Client: An arginine on a strand of my target, bacterial 50S ribosomal protein L33, meets my antibody Fv beside a patch of aromatic residues.

The target is: MKFYNLKTRSHVEVPDSDMQKKKMVRKTKNGTQTRYALVANHQGSKLFKFVSEADYKAANCKEVS

The starting Fv is: VH: QVQLVQSGAEVKKPGASVKVSCKASGYNIDGDVIHWVRQAPGQGLEWMGRIFVPSGDTKYAPRLQDRVTMTRDTSTSTVYMELSSLRSEDTAVYYCAREIYGTGAPMDVWGQGTTVTVSS VL: DVVMTQSPLSLPVTLGQPASISCKSSQSLSSNPAANGLNWFQQRPGQSPRRLIYKISNRDSGVPDRFSGSGSGTDFTLKISRVEAEDVGVYYCMQAGLGPDTFGQGTRLEIK

The two are predicted to dock like this:
Amino acid sequence: MKFYNLKTRSHVEVPDSDMQKKKMVRKTKNGTQTRYALVANHQGSKLFKFVSEADYKAANCKEVS
Amino acid sequence: QVQLVQSGAEVKKPGASVKVSCKASGYNIDGDVIHWVRQAPGQGLEWMGRIFVPSGDTKYAPRLQDRVTMTRDTSTSTVYMELSSLRSEDTAVYYCAREIYGTGAPMDVWGQGTTVTVSS
Amino acid sequence: DVVMTQSPLSLPVTLGQPASISCKSSQSLSSNPAANGLNWFQQRPGQSPRRLIYKISNRDSGVPDRFSGSGSGTDFTLKISRVEAEDVGVYYCMQAGLGPDTFGQGTRLEIK
């Protein structure tokens, strides 16, 4: 799975076994807003990939908080 | 209509600290990179650093890293830049600017600027 | 730190004539990962900076096509094909991707 590394400004390949998934929930004046991400630690960098809710649910990796 | 709205002008004495806010309006900054850039009177632009809002990871200009701290509050879509041990040469307009994560293309939207005046 | 050097620093131009601003970097911007990390900003009098060009040659939405960017390696150019009164301001190049982000010193464009 390709992730963007902000430090190097490049995409890197991360093994599926190194991925986790994370919801990011915040309260807004109109209720709750949720963003969905795949996350990985790769060579000392914490990487994020924002995904749709459907892709999040389909992702076969551990959910973390 | 994406906007970055900054806090108002500040007047400080040498040795004090200042904390400038930058609030996203019309969208959610949870996935963004926010840069801070300052401009002394009659001078050019100086990059101060950036914060990756989702993780809170920061990178600071080496000349400022001992005095600058950037933080975020995702519940209010706001980032902060704090500069400590102020000197007269820190008198400047301070800007926040957005980078959409993954684009590699910095500073597509700029705040209106915050004037900080440091005088004895 | 990568030093960005602009020339000229002051650029008086007759309305309707072309203008060209040079930006040179102390290190090549062609190396991975910083490839194409050269950007151009315009600051009109009394305003915040505005991005014109990203990744060497890509115009932002709403930027007139009389603005173009080019270059590679250490040598980059912003061109304005026909200067208009609204183009008055200071232009900055900026590199991103090699250490701390760094700006050129700025080029002040004026109508003579």

Consultant: That is target R9, numbering each chain sequentially. All structures and binding effects here are predicted from modelled interfaces, not measured.

Client: Does changing VH R to V at position 50, Y to T at 101 and G to P at 102 weaken binding?

Consultant: Yes, predicted binding is far weaker. In the baseline, our best design so far, VH R50 rests against target L6, while VH Y101 contacts target Y4, F48 and F50 and hydrogen-bonds to the Y4 and F48 backbones. The variant cannot be placed reliably, and no single edit can be blamed.

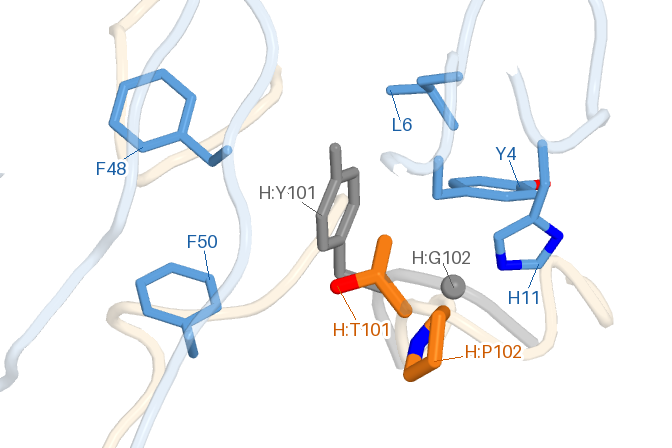
VH Y to T at 101 and G to P at 102, overlaid on the baseline pose near target Y4, H11 and F48, with old side chains gray, new ones orange and target residues blue. Here and below, any dashes link polar atoms that lie close in one sampled model; a bond that most other predictions lack is treated as absent in the text.

Client: Does VH Y to L at position 101 alone help or hurt?

Consultant: It hurts predicted binding, and the pose becomes uncertain. Leucine stays hydrophobic but lacks tyrosine's ring and hydroxyl, which suggests this spot needs aromatic packing, hydrogen bonding or both.

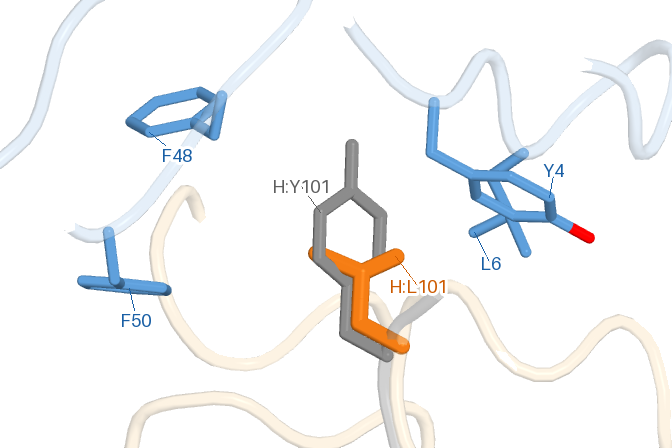
VH Y to L at 101, with target Y4, L6, F48 and F50.

Client: Would I get a better binder by ordering VH N to D at position 28 and G to L at 102, with VL D to E at 101?

Consultant: No, an equivalent one is predicted. VH D28 trades a hydrogen bond to target Q33 for a salt bridge to R26, VH L102 leans on target Y4, and VL E101 pairs with target R9. However, VH Y101 loses some contacts, perhaps offsetting those gains.

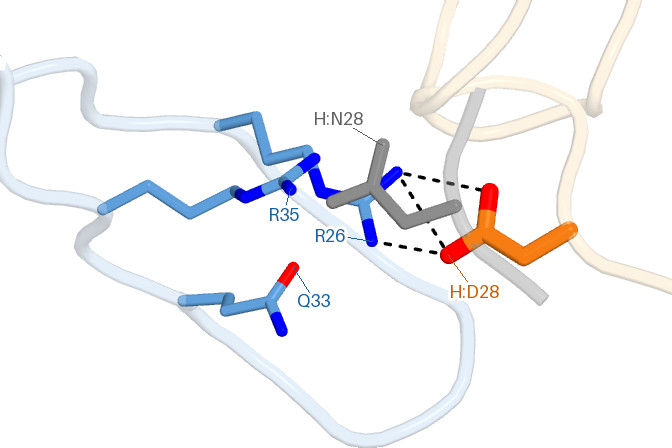
VH N to D at 28, with target R26, Q33 and R35.

Client: With only VL P to A at position 33, A to S at 35 and A to S at 96, would binding stay the same?

Consultant: Yes, it is expected to. VL S96 gains a backbone hydrogen bond to target R9, but VL A33 only grazes that arginine and VL S35 makes no lasting contact.

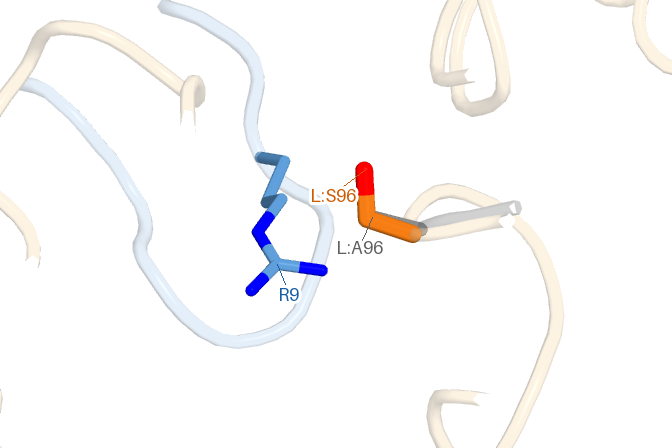
VL A to S at 96, with target R9.

Client: Is the binder weaker with VH Y to I at position 101 and P to M at 106, plus VL G to L at 97?

Consultant: Yes, far weaker in the prediction, with no dependable pose. Isoleucine cannot reproduce tyrosine's ring or hydroxyl. The other edits add bulk near target R9 and may contribute.

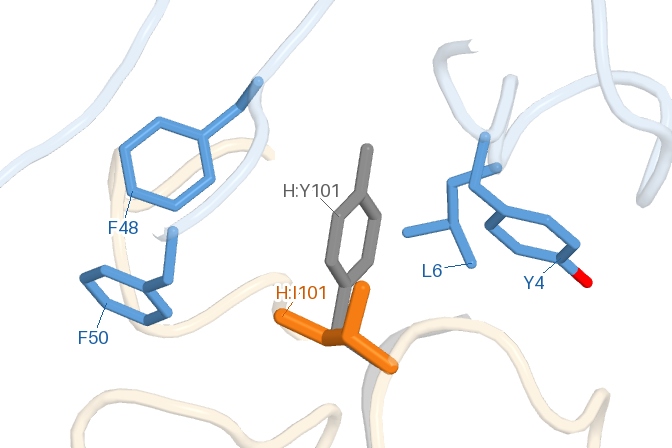
VH Y to I at 101, with target Y4, L6, F48 and F50.

Client: Does VH G to I at position 102 help or hurt?

Consultant: It is predicted to hurt. Glycine only brushes target Y4 and H11, and isoleucine holds no contact, so contacts explain little. Since leucine is tolerated here alongside other edits, isoleucine's branching near the backbone may strain the loop.

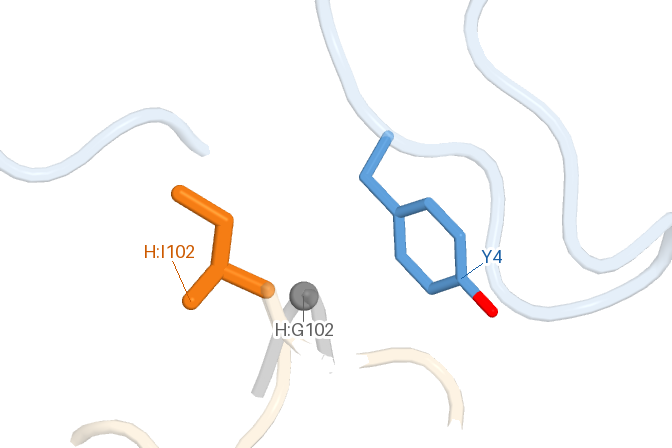
VH G to I at 102, with target Y4.

Client: Would VH N to D at position 28, with VL N to S at 32 and G to A at 97, give me a better binder?

Consultant: Yes, a better one is predicted, and all three edits enter the baseline. VH D28 forms a salt bridge with target R26, while neither edited VL residue holds the target. Elsewhere, VH F52 reaches target F50 and VL P33 reaches target S10. The charge pairing plausibly helps, but it also appears in an earlier neutral step, so credit stays with the group.

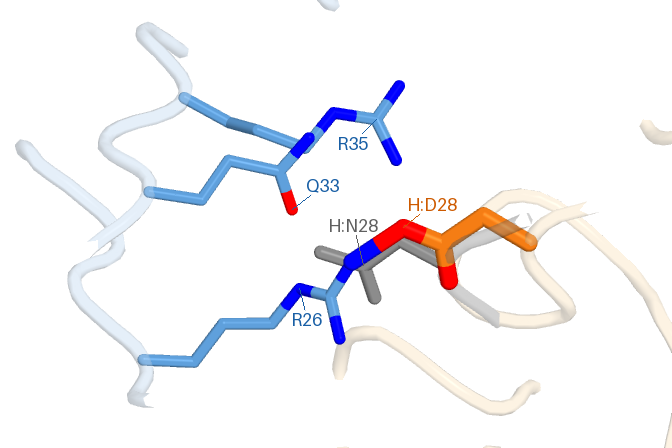
VH N to D at 28, with target R26, Q33 and R35.

Client: If VH E to Y at position 99 were the only difference, would binding hold steady?

Consultant: No, predicted binding drops sharply. Tyrosine contacts target Y4 and L6 but gives up the salt bridge to R9, and VH G104 loses its backbone hydrogen bond to target Y4. The new packing apparently cannot replace these polar links from CDR-H3.

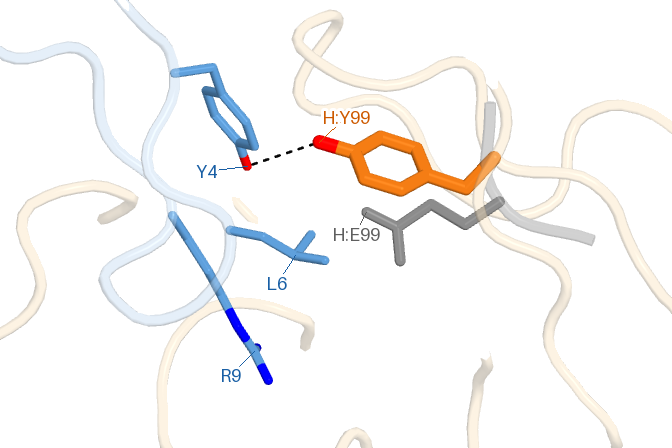
VH E to Y at 99, with target Y4, L6 and R9.

Client: Do VH R to K at position 50, F to S at 52 and P to A at 54 weaken the binder?

Consultant: Yes, modelled binding is weaker. VH F52 lies against target L6, F48 and F50, a surface that serine hardly reaches. VH K50 sits near the like-charged target R9, while VH A54 shifts to target M24 and F48. Losing the ring is a plausible cause, though not isolated.

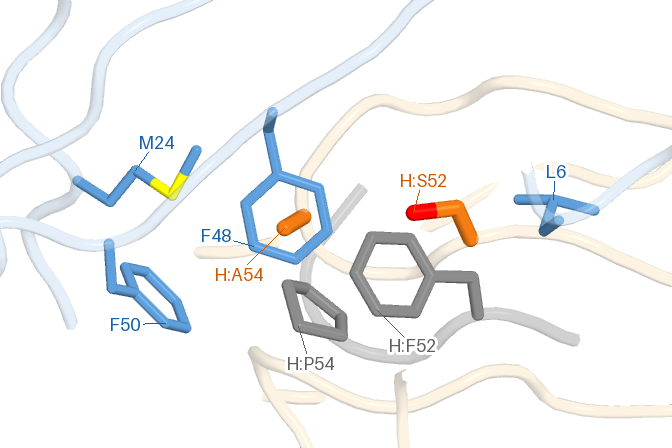
VH F to S at 52 and P to A at 54, with target L6, M24, F48 and F50.

Client: Do VH V to A at position 33, H to F at 35 and F to L at 52 help or hurt?

Consultant: They hurt predicted binding badly, leaving no trustworthy pose. VH V33 and F52 both cover target L6, so shrinking them may loosen that fit. The VH H35 edit, near target R9, could also matter.

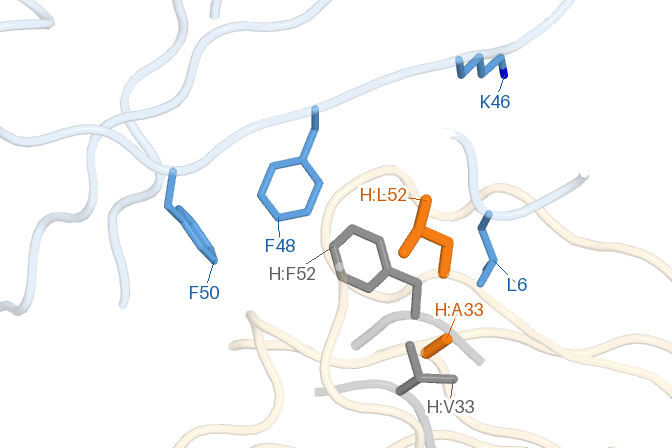
VH F to L at 52 and V to A at 33, with target L6, F48 and F50.

Client: Would ordering VH D to L at position 30, with VL A to R at 96 and D to E at 101, improve things?

Consultant: No, predicted binding is equivalent. VH L30 gives up a salt bridge to target R26 and rests on R35. VL E101 keeps the baseline's pairing with target R9, while VL R96 brings positive charge close and VH E99 loses its bridge. The contacts don't explain why this is tolerated.

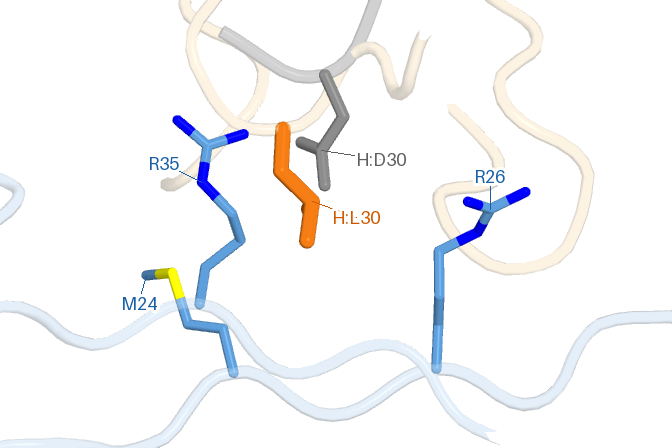
VH D to L at 30, with target M24, R26 and R35.

Client: With just VL A to S at position 34, A to S at 96 and P to N at 100, is binding unchanged?

Consultant: Yes, essentially, as modelled. VL S34 adds a hydrogen bond to the target T8 backbone, VL S96 keeps the backbone bond to target R9 but loses its packing, and VL N100 stays out of contact.

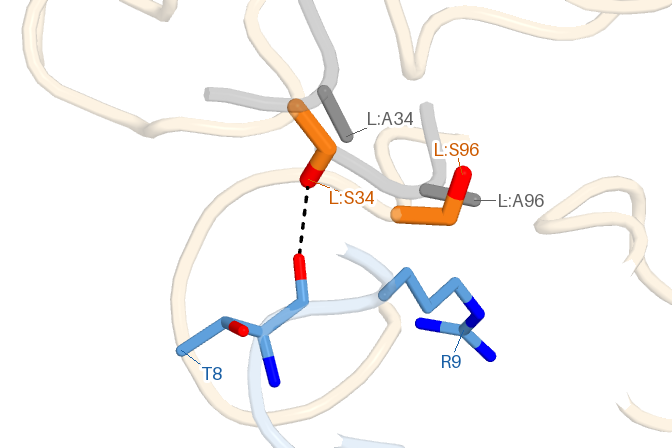
VL A to S at 34 and at 96, with target T8 and R9.

Client: I wonder whether VH G to E at position 31 and T to R at 103 make it weaker.

Consultant: Not weaker; it is predicted to be stronger, and both edits join the baseline. Where glycine only skims target R35, VH E31 forms a salt bridge with it and also lies against target F50. VH R103, like threonine, hardly reaches target Y4, so the glutamate is the likelier contributor, though untested alone.

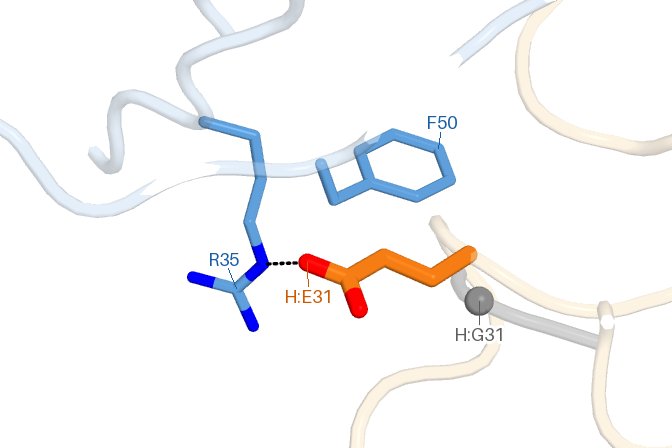
VH G to E at 31, with target R35 and F50.

Client: Does VH S to L at position 55 help or hurt?

Consultant: It helps predicted binding and is carried forward. Both residues touch target F48, but leucine probably offers the ring a better hydrophobic partner. Nearby contacts shift too: VH P54 gains target F48 and VH D57 pairs with target K46, while VH F52 and Y101 let go of target F50.

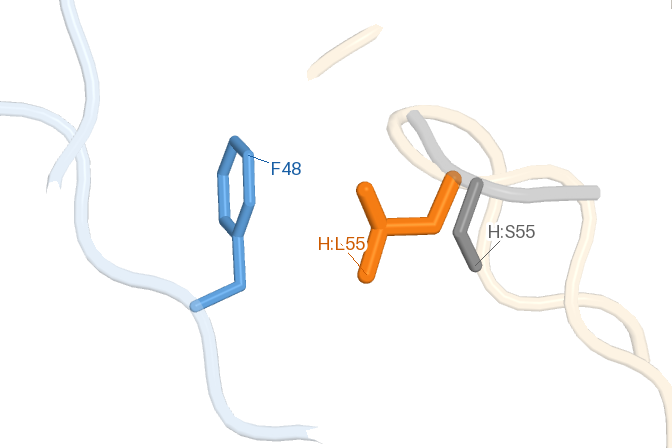
VH S to L at 55, with target F48.

Client: Would VH H to Q at position 35 and D to W at 57, with VL D to N at 101, be a better order?

Consultant: No, an equivalent binder is expected. VH W57 trades the salt bridge with target K46 for packing on K46, L47 and F48. VL N101 holds target R9 by a hydrogen bond instead of a salt bridge, and VH Q35 remains peripheral. These exchanges may balance.

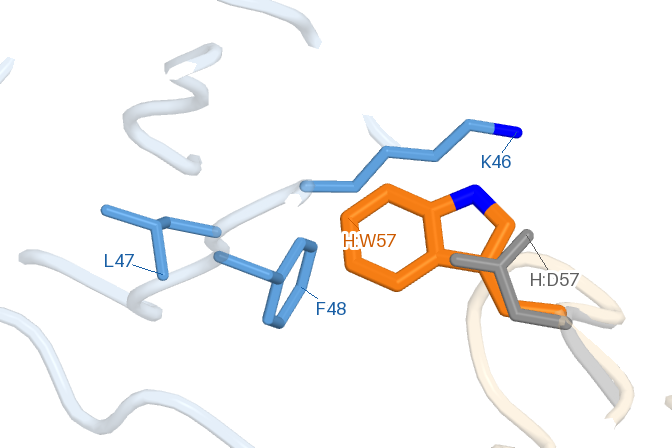
VH D to W at 57, with target K46, L47 and F48.

Client: If only VL A to H at position 34 and D to A at 101 differed, would binding stay the same?

Consultant: No, it is predicted to decrease. VL H34 loses alanine's close fit against target R9, and VL A101 loses the salt bridge to it. Glutamate and asparagine are tolerated at VL 101 in other combinations, so a polar contact there may matter.

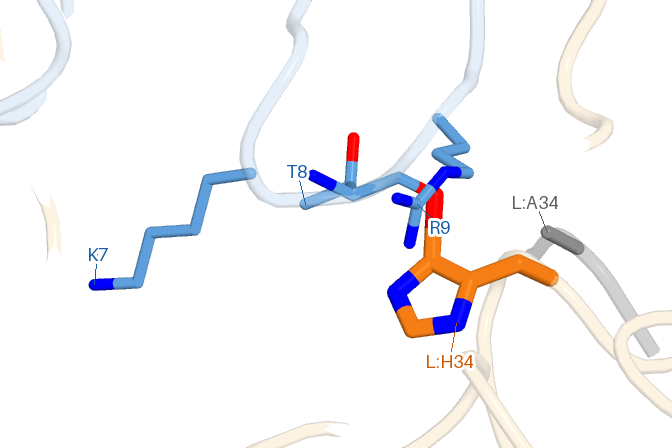
VL A to H at 34, with target K7, T8 and R9.

Client: Is binding weaker with VH R to K at position 50 and P to K at 106?

Consultant: Yes, far weaker by prediction. Both lysines sit near target R9, VH position 50 loses its packing on target L6, and VH E99 loses its salt bridge. Repulsion is a reasonable inference, although an earlier step tolerates arginine at VL 96.

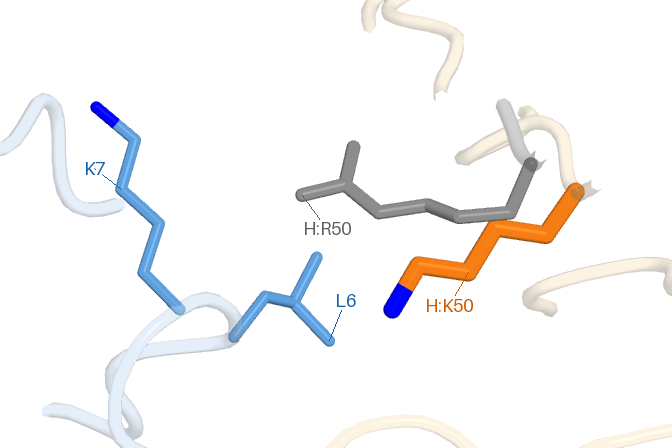
VH R to K at 50, with target L6 and K7.

Client: Does VL P to N at position 100 alone help or hurt?

Consultant: Neither, in the prediction. Proline and asparagine both lack a stable target contact, which fits the neutral result.

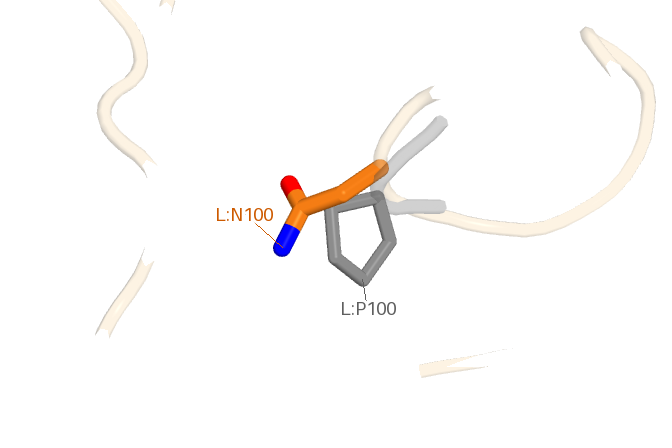
VL P to N at 100, with no target residue close enough to draw.

Client: Which design ranks highest overall?

Consultant: The one carrying VH D28, E31, L55 and R103 with VL S32 and A97. Its predicted binding is far better than the start's, with moderate confidence in the interface.

Its sequence is: VH: QVQLVQSGAEVKKPGASVKVSCKASGYDIDEDVIHWVRQAPGQGLEWMGRIFVPLGDTKYAPRLQDRVTMTRDTSTSTVYMELSSLRSEDTAVYYCAREIYGRGAPMDVWGQGTTVTVSS VL: DVVMTQSPLSLPVTLGQPASISCKSSQSLSSSPAANGLNWFQQRPGQSPRRLIYKISNRDSGVPDRFSGSGSGTDFTLKISRVEAEDVGVYYCMQAALGPDTFGQGTRLEIK

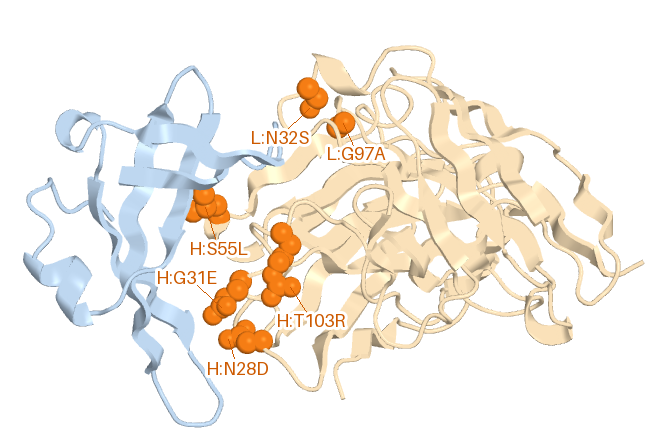
The whole final complex, with the target pale blue, the binder pale orange and side chains that differ from the start as orange spheres.

Client: So what does this target want from a binder?

Consultant: The predictions favor a hydrophobic center bordered by acidic residues. In the center, they favor tyrosine at VH 101 to pack on target Y4 and hydrogen-bond to the target backbone, with VH V33, R50, F52, P54 and L55 covering target L6, F48 and F50.

At the border, they favor acids at VH 28 and 31 facing target R26 and R35. Around target R9, they favor glutamate at VH 99, a small residue at VL 34 and an acidic or polar one at VL 101.

They disfavor aliphatic or small replacements for VH Y101, tyrosine at VH 99 and isoleucine at VH 102, along with combinations that shrink VH F52 or place VH lysines beside target R9.